Target, an HMA domain-containing protein from Microbacteriaceae: MDQQQRPDLGLSPRSAPIPDGASTQEVLVTGMTCGHCVASVTEELSELAEVQQVAVDLRVGGASRVTITTSAPVGDDRIRSAIEEAGYAVAGSAGA

Starting nanobody (VHH): QVQLVESGGGLVQAGGSLRLSCAASGSIDRFHSMGWYRQAPGKQREVVATSYSDGSTRYADSVKGRFTISRDNDKNTVDLQMNNLKPEDTADYYCRAIDLSASYVAEIYWGQGTQVTVSS

The site spans a helical face of the target (G35, V38, A39, T42, E43, S46, E47) and a neighboring strand (Q52 to V56). The binder's CDR3 pairs backbone to backbone with that strand, while CDR1, CDR2 and framework residues meet the helix and the loop after it. Numbering runs sequentially along each chain.

All structures here are computed, so read every effect on binding as a prediction. Each mutant is built on and compared with the baseline, the best design so far.

## Mutant 1

What does I98→Y/A106→L/E107→D do to the binder? Computed binding goes down sharply. In the baseline, these CDR3 residues touch target T42, E43, Q53 and V54. The mutant has no reliable pose, so crowding by the two larger side chains is only a guess.

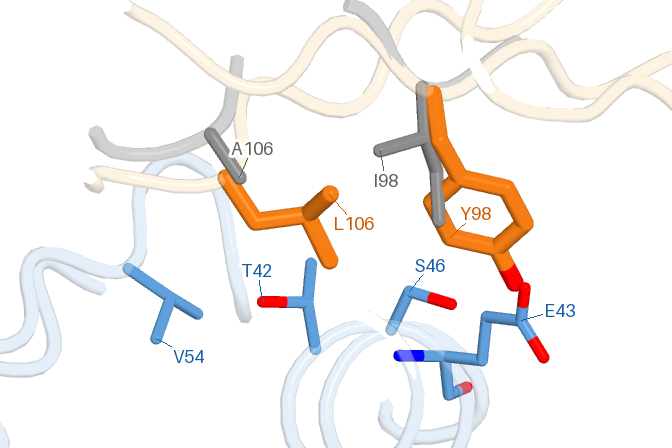
A106→L and I98→Y laid onto the earlier pose near target T42, E43, S46 and V54, with old side chains gray, new ones orange and target residues blue. Each close-up shows one of several predicted models, with close polar atoms joined by dashes; the description keeps to bonds found in a majority of the models.

## Mutant 2

How does Y52→K/L100→M/E107→N fare? It is expected to be a stronger binder, and becomes the baseline. Flexible M100 reaches target T42 as well as A39, and N107 keeps the hydrogen bond to target Q53 without a negative charge. K52 in CDR2 only grazes target E43, where tyrosine packed. Any of the three could contribute.

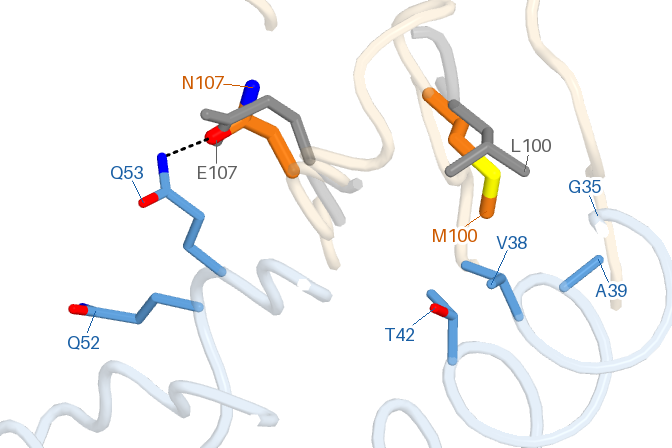
L100→M and E107→N near target A39, T42 and Q53.

## Mutant 3

What follows from K52→Y/M100→T/Y104→S? The mutant is inferior by the score. Y52 hydrogen-bonds to target E43, but T100 loses target A39 and T42. S104 keeps the backbone bond to target V56 yet gives up the ring's packing against G35, V38, V56 and L58. The binder shifts, and the lost packing probably outweighs the gains.

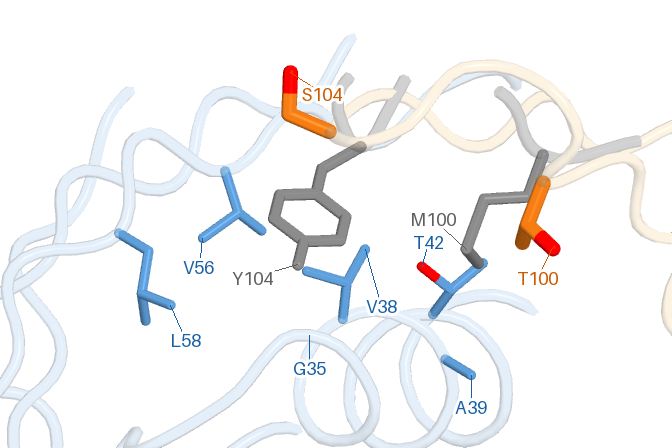
Y104→S and M100→T near target V38, A39, T42, V56 and L58.

## Mutant 4

What about M100→L/N107→R? It is far less likely to bind, by the model. L100 touches target A39 but not T42, and the long R107 trades target Q53 for S15, outside the site. The binder moves, and its Y37, Y104 and V105 each lose a contact, suggesting a disturbance across the interface.

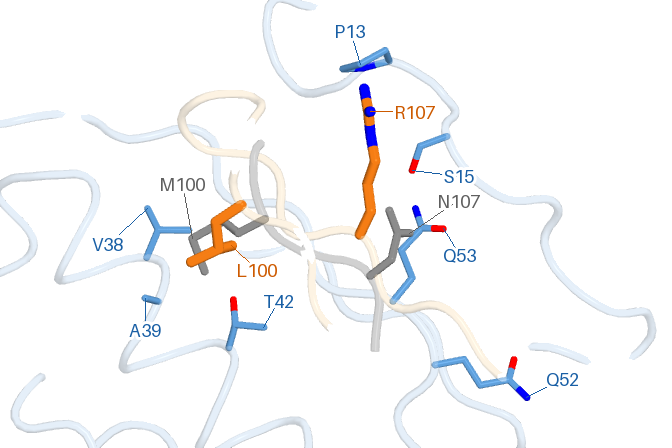
M100→L and N107→R near target S15, A39, T42 and Q53.

## Mutant 5

How does Y104→E/N107→R/I108→R compare? These edits are predicted to destabilize the complex severely, and no dependable pose emerges. Baseline Y104 covers a nonpolar patch, and I108 rests on target S46, Q52 and Q53. Burying charges in either place may be costly.

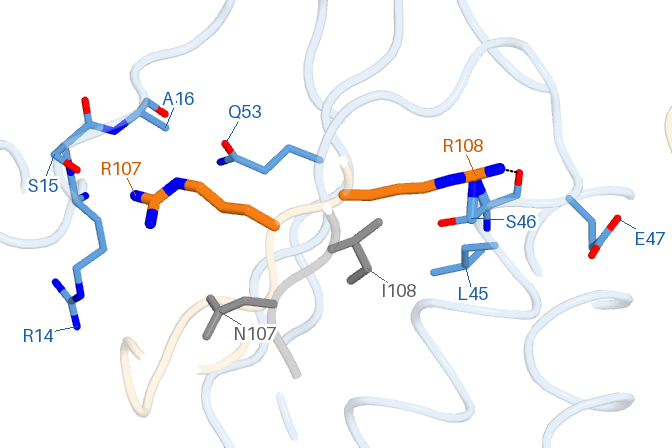
I108→R and N107→R near target S15, S46, E47 and Q53.

## Mutant 6

What does H32→F/M100→S/A106→K bring? A weaker binder is expected. F32 in CDR1 now leans on target A39, and K106 adds packing on target V38 and T42 while keeping its backbone bond. However, little S100 loses methionine's contacts and binder Y104 leaves target G35, which may cancel those additions.

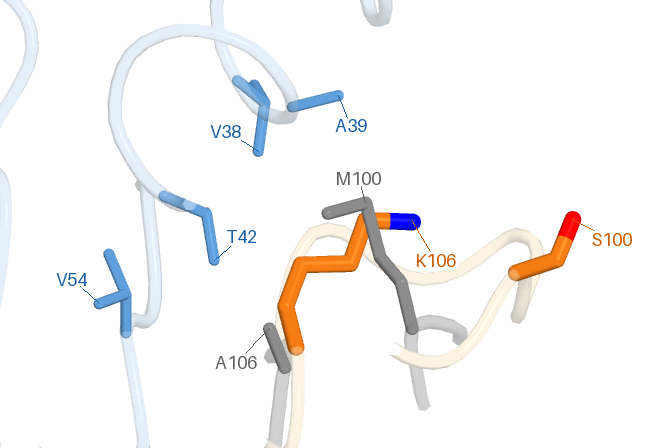
A106→K and M100→S near target V38, A39, T42 and V54.

## Mutant 7

Where does S33→D/V105→F/A106→T lead? Computed binding falls steeply, with no trustworthy pose. In the baseline, S33 of CDR1 hydrogen-bonds to target E43, so aspartate could set two negative charges together. The other edits add bulk along the paired strand, leaving the cause open.

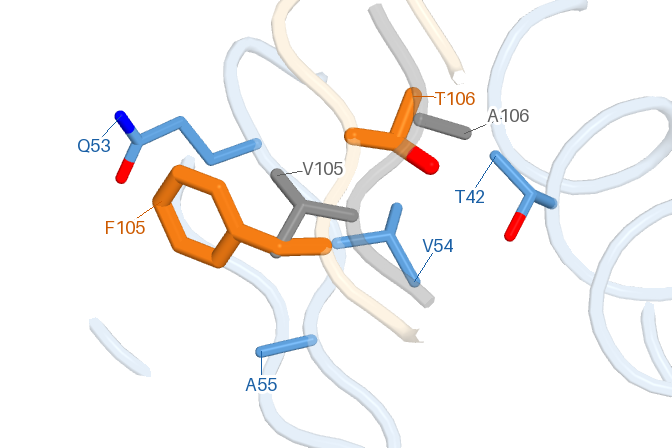
A106→T and V105→F near target T42, Q53, V54 and A55.

## Mutant 8

And S33→A/A106→E? This pair is much inferior by the score, and the model cannot place it reliably. Alanine lacks the hydroxyl that S33 offers target E43, while glutamate brings a charge beside the backbone bond to target V54. Either could matter.

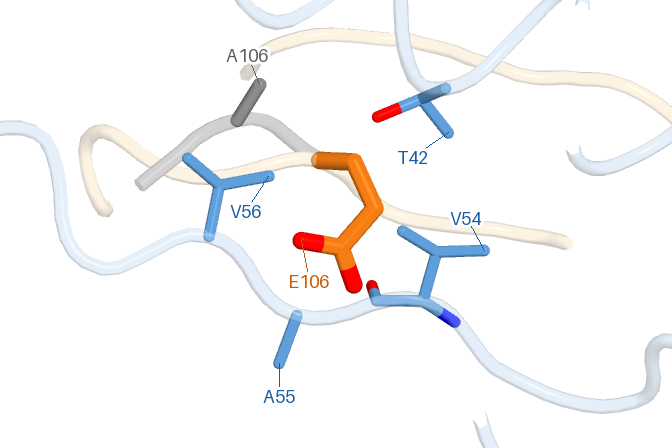
A106→E near target T42, V54, A55 and V56.

## Mutant 9

What happens with M100→G/Y104→F? The mutant is less likely to bind, by the model. G100 has no side chain for target A39 and T42. F104 retains the backbone bond, but in a shifted pose packs only against target L58. With glycine also changing the loop, the missing tyrosine hydroxyl cannot be singled out.

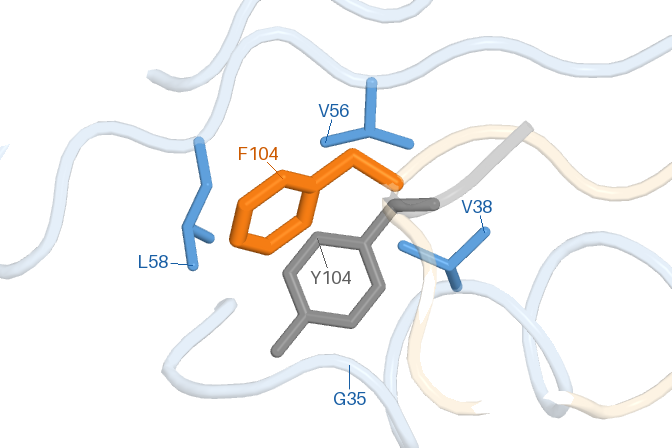
Y104→F near target G35, V38, V56 and L58.

## Mutant 10

How does S33→N/I108→P turn out? It is expected to be a far weaker binder, and its pose is uncertain. Baseline I108 shares a backbone hydrogen bond with target Q52. Proline lacks an amide hydrogen and could disrupt that pairing, though asparagine may also upset binder S33's link to target E43.

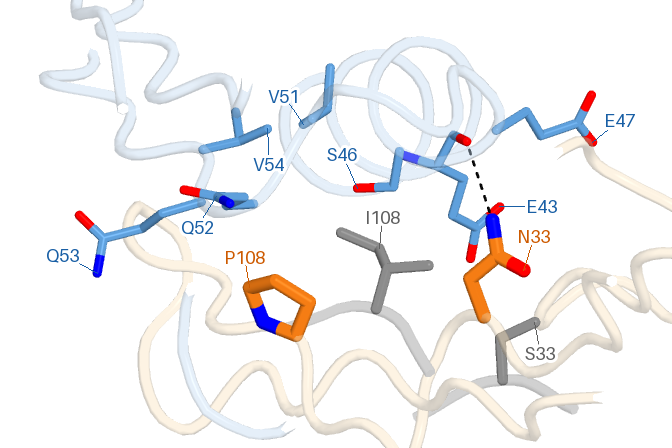
I108→P and S33→N near target E43, S46, V51 and Q52.

## Mutant 11

What is the effect of R96→H/I108→V? Computed binding goes up, and both edits enter the baseline. R96, at the base of CDR3, had a salt bridge to target E43 and a hydrogen bond to S46. The shorter H96 packs against target S46 and bonds to its backbone, while binder H32 gains a hydrogen bond to E43. V108 keeps the strand pairing and touches target V51 instead of Q53. A closer fit around target S46 may be the benefit.

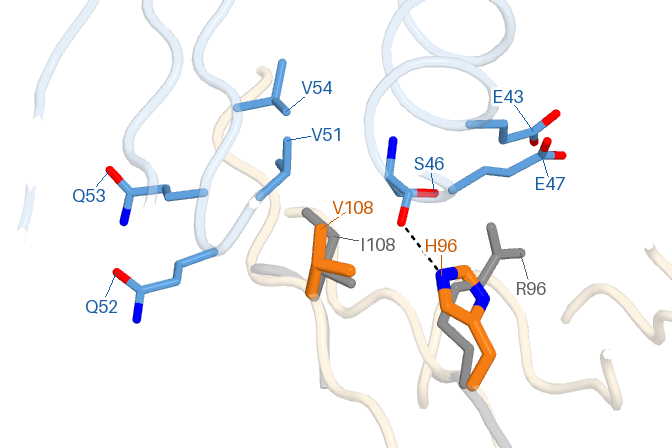
I108→V and R96→H near target E43, S46, V51 and Q52.

## Mutant 12

What comes of S103→R/A106→F/V108→Y? The edits are predicted to destabilize the complex. S103 hardly met the target, and R103 finds no lasting partner. F106 gains target V38 and T42, and Y108 gains T42 and V54. But the binder shifts, H96 loses target S46, and H32 loses its bond to target E43. The new rings seem to add contacts at the expense of existing ones.

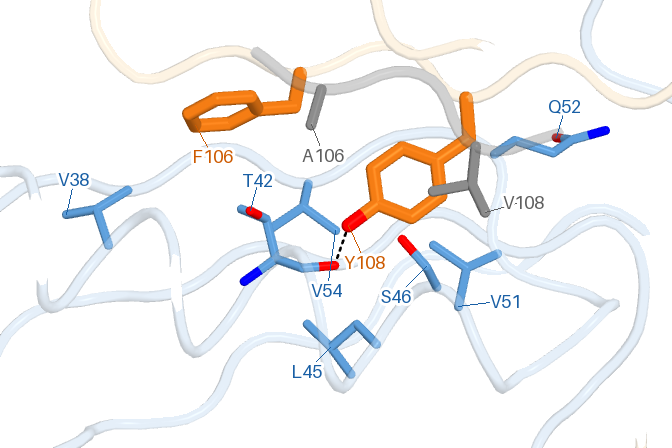
V108→Y and A106→F near target V38, T42, S46 and V54.

## Mutant 13

How about K52→D/Y104→W/V108→T? Binding is far less likely, by the model, which settles on no clear pose. Baseline K52 now forms a salt bridge with target E43, a partner that aspartate would repel. Tryptophan enlarges the ring on the nonpolar patch, and threonine puts a hydroxyl near target V51, so all three are suspects.

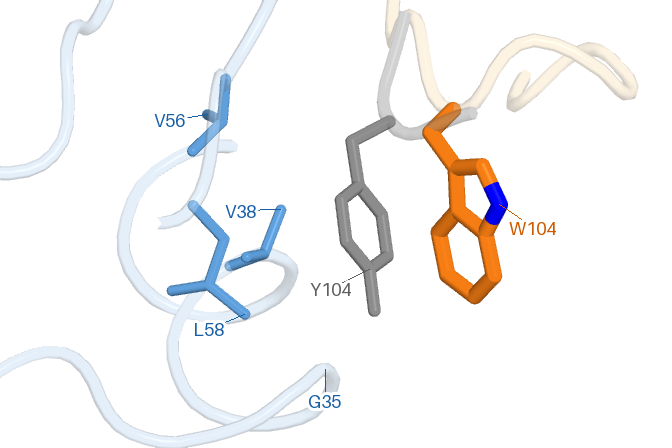
Y104→W laid onto the earlier pose near target G35, V38, V56 and L58.

## Mutant 14

What does K52→Y/M100→L/V108→I yield? By the score, it is greatly inferior. Y52 replaces the salt bridge to target E43 with a hydrogen bond and packing, and L100 loses target T42. I108 exchanges target S46 for T42, while binder H96 loses its bond to the S46 backbone. These small losses may add up, but only partly explain so large a drop.

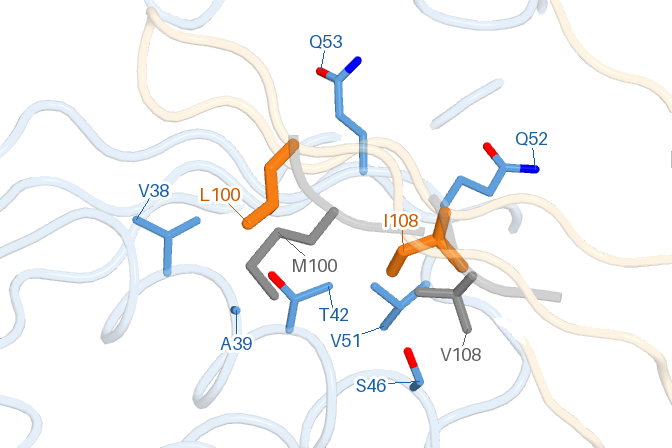
V108→I and M100→L near target A39, T42, S46 and V51.

## Mutant 15

How does the binder respond to K52→R/R58→H/N107→A? Computed binding goes down a long way. R52 preserves the salt bridge to target E43, and H58 in CDR2 loses only a faint contact with target E47. A107 cannot make asparagine's hydrogen bond to target Q53. Binder M100 and Y104 also lose some packing, so a loosened CDR3 is a plausible cause.

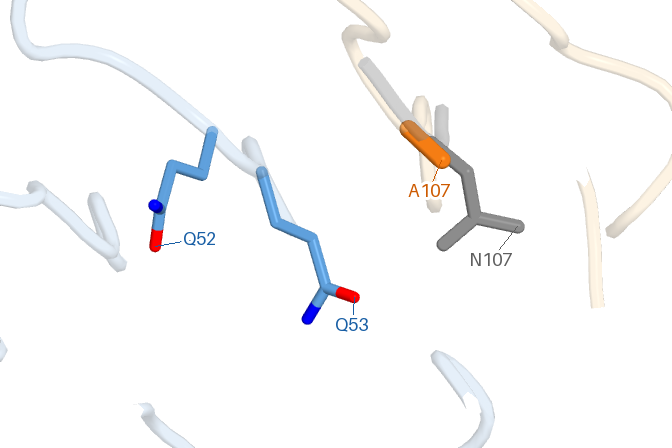
N107→A near target Q52 and Q53, with the old binder laid onto the new pose.

## Mutant 16

What results from S53→D/S101→N/V108→I? It is superior by the score, and all three edits are carried forward. Binder positions 53 and 101 make no steady target contact before or after, and I108 has the same partners as valine. The contacts do not explain the gain. Since V108→I also appears in mutant 14, it is no guarantee of improvement.

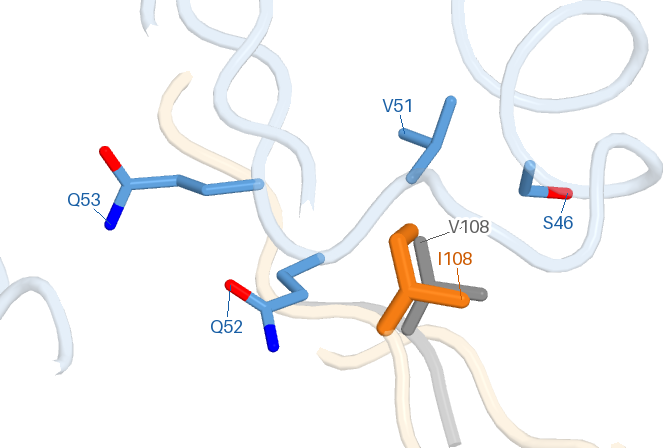
V108→I near target S46, V51, Q52 and Q53.

## Mutant 17

Where does R58→Y/I98→L/Y104→N land? It is expected to be a weaker binder. Y58 gives up the salt bridge that arginine makes to target E47 in this baseline. L98 touches target T42 instead of S46, and N104 holds target V38 and V56 but loses G35 and L58. Lost charge pairing and reduced coverage could both count.

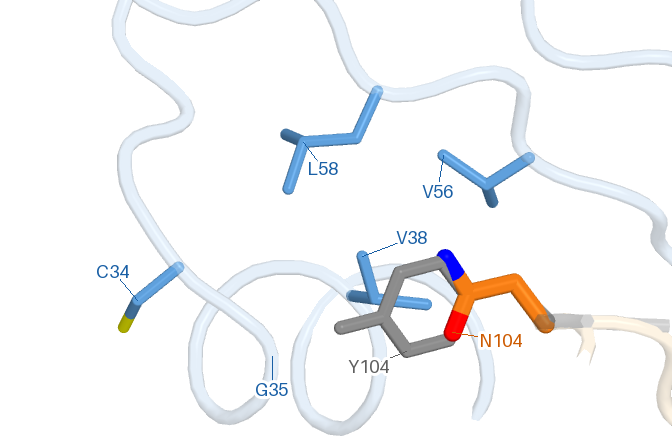
Y104→N near target G35, V38, V56 and L58.

## Mutant 18

What does H32→R/V105→I/A106→T change? It is predicted to destabilize the complex strongly. R32 forms a salt bridge to target E43, I105 still rests on target Q53, and T106 adds target T42. Elsewhere, binder R45 and H96 lose their packing on target A49 and S46. These modest changes leave the size of the drop unexplained.

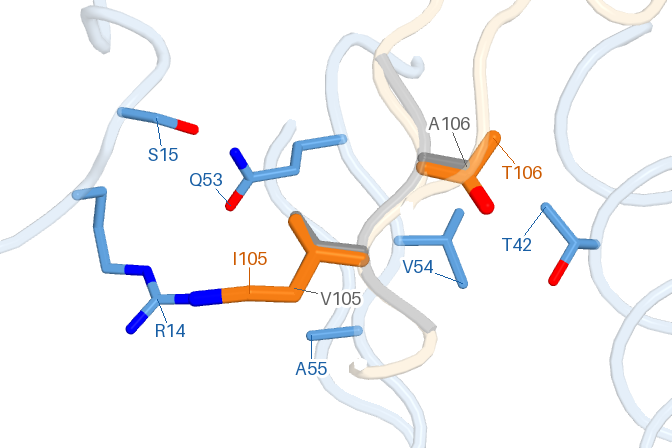
A106→T and V105→I near target T42, Q53, V54 and A55.

## The final design

The best design is mutant 16: QVQLVESGGGLVQAGGSLRLSCAASGSIDRFHSMGWYRQAPGKQREVVATSKDDGSTRYADSVKGRFTISRDNDKNTVDLQMNNLKPEDTADYYCHAIDMNASYVANIYWGQGTQVTVSS

It differs from the start by Y52→K/S53→D/R96→H/L100→M/S101→N/E107→N, with position 108 back at isoleucine. It is far superior to the start by the score, and its interface is modelled with confidence.

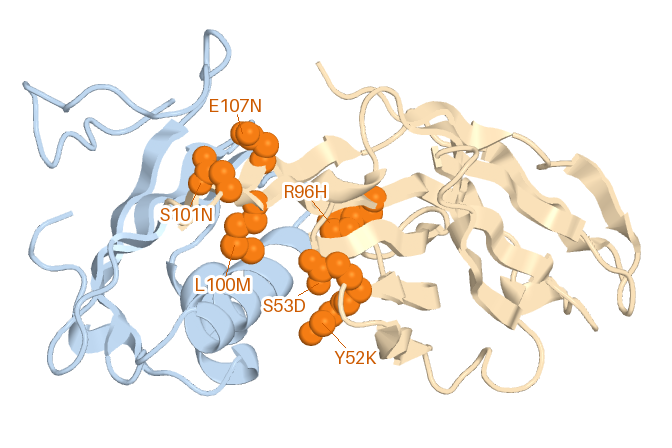
The final complex, with the target pale blue, the binder pale orange and side chains that differ from the start as orange spheres.

## What this target wants

No edit is tested alone, so these preferences are inferences. The predictions favor a CDR3 whose positions 104, 106 and 108 pair with the backbone of target V56, V54 and Q52. Along it, they favor tyrosine at 104 to cover target G35, V38, V56 and L58, valine at 105 and neutral asparagine at 107 against target Q53, small alanine at 106, and isoleucine or valine at 108.

On the helix, they favor binder M100 across target A39 and T42, with binder H96 and I98 against target S46. The target's acidic E43 suits binder K52, H32 and S33, while its E47 suits binder R58 and Y37.

The predictions disfavor enlarging binder position 106, shortening 100, replacing S33 or Y104, placing acids near target E43, and putting proline, charged or polar side chains at 108. Extra contacts alone do not make a better-ranked design, as several mutants gain some while losing others and fall behind.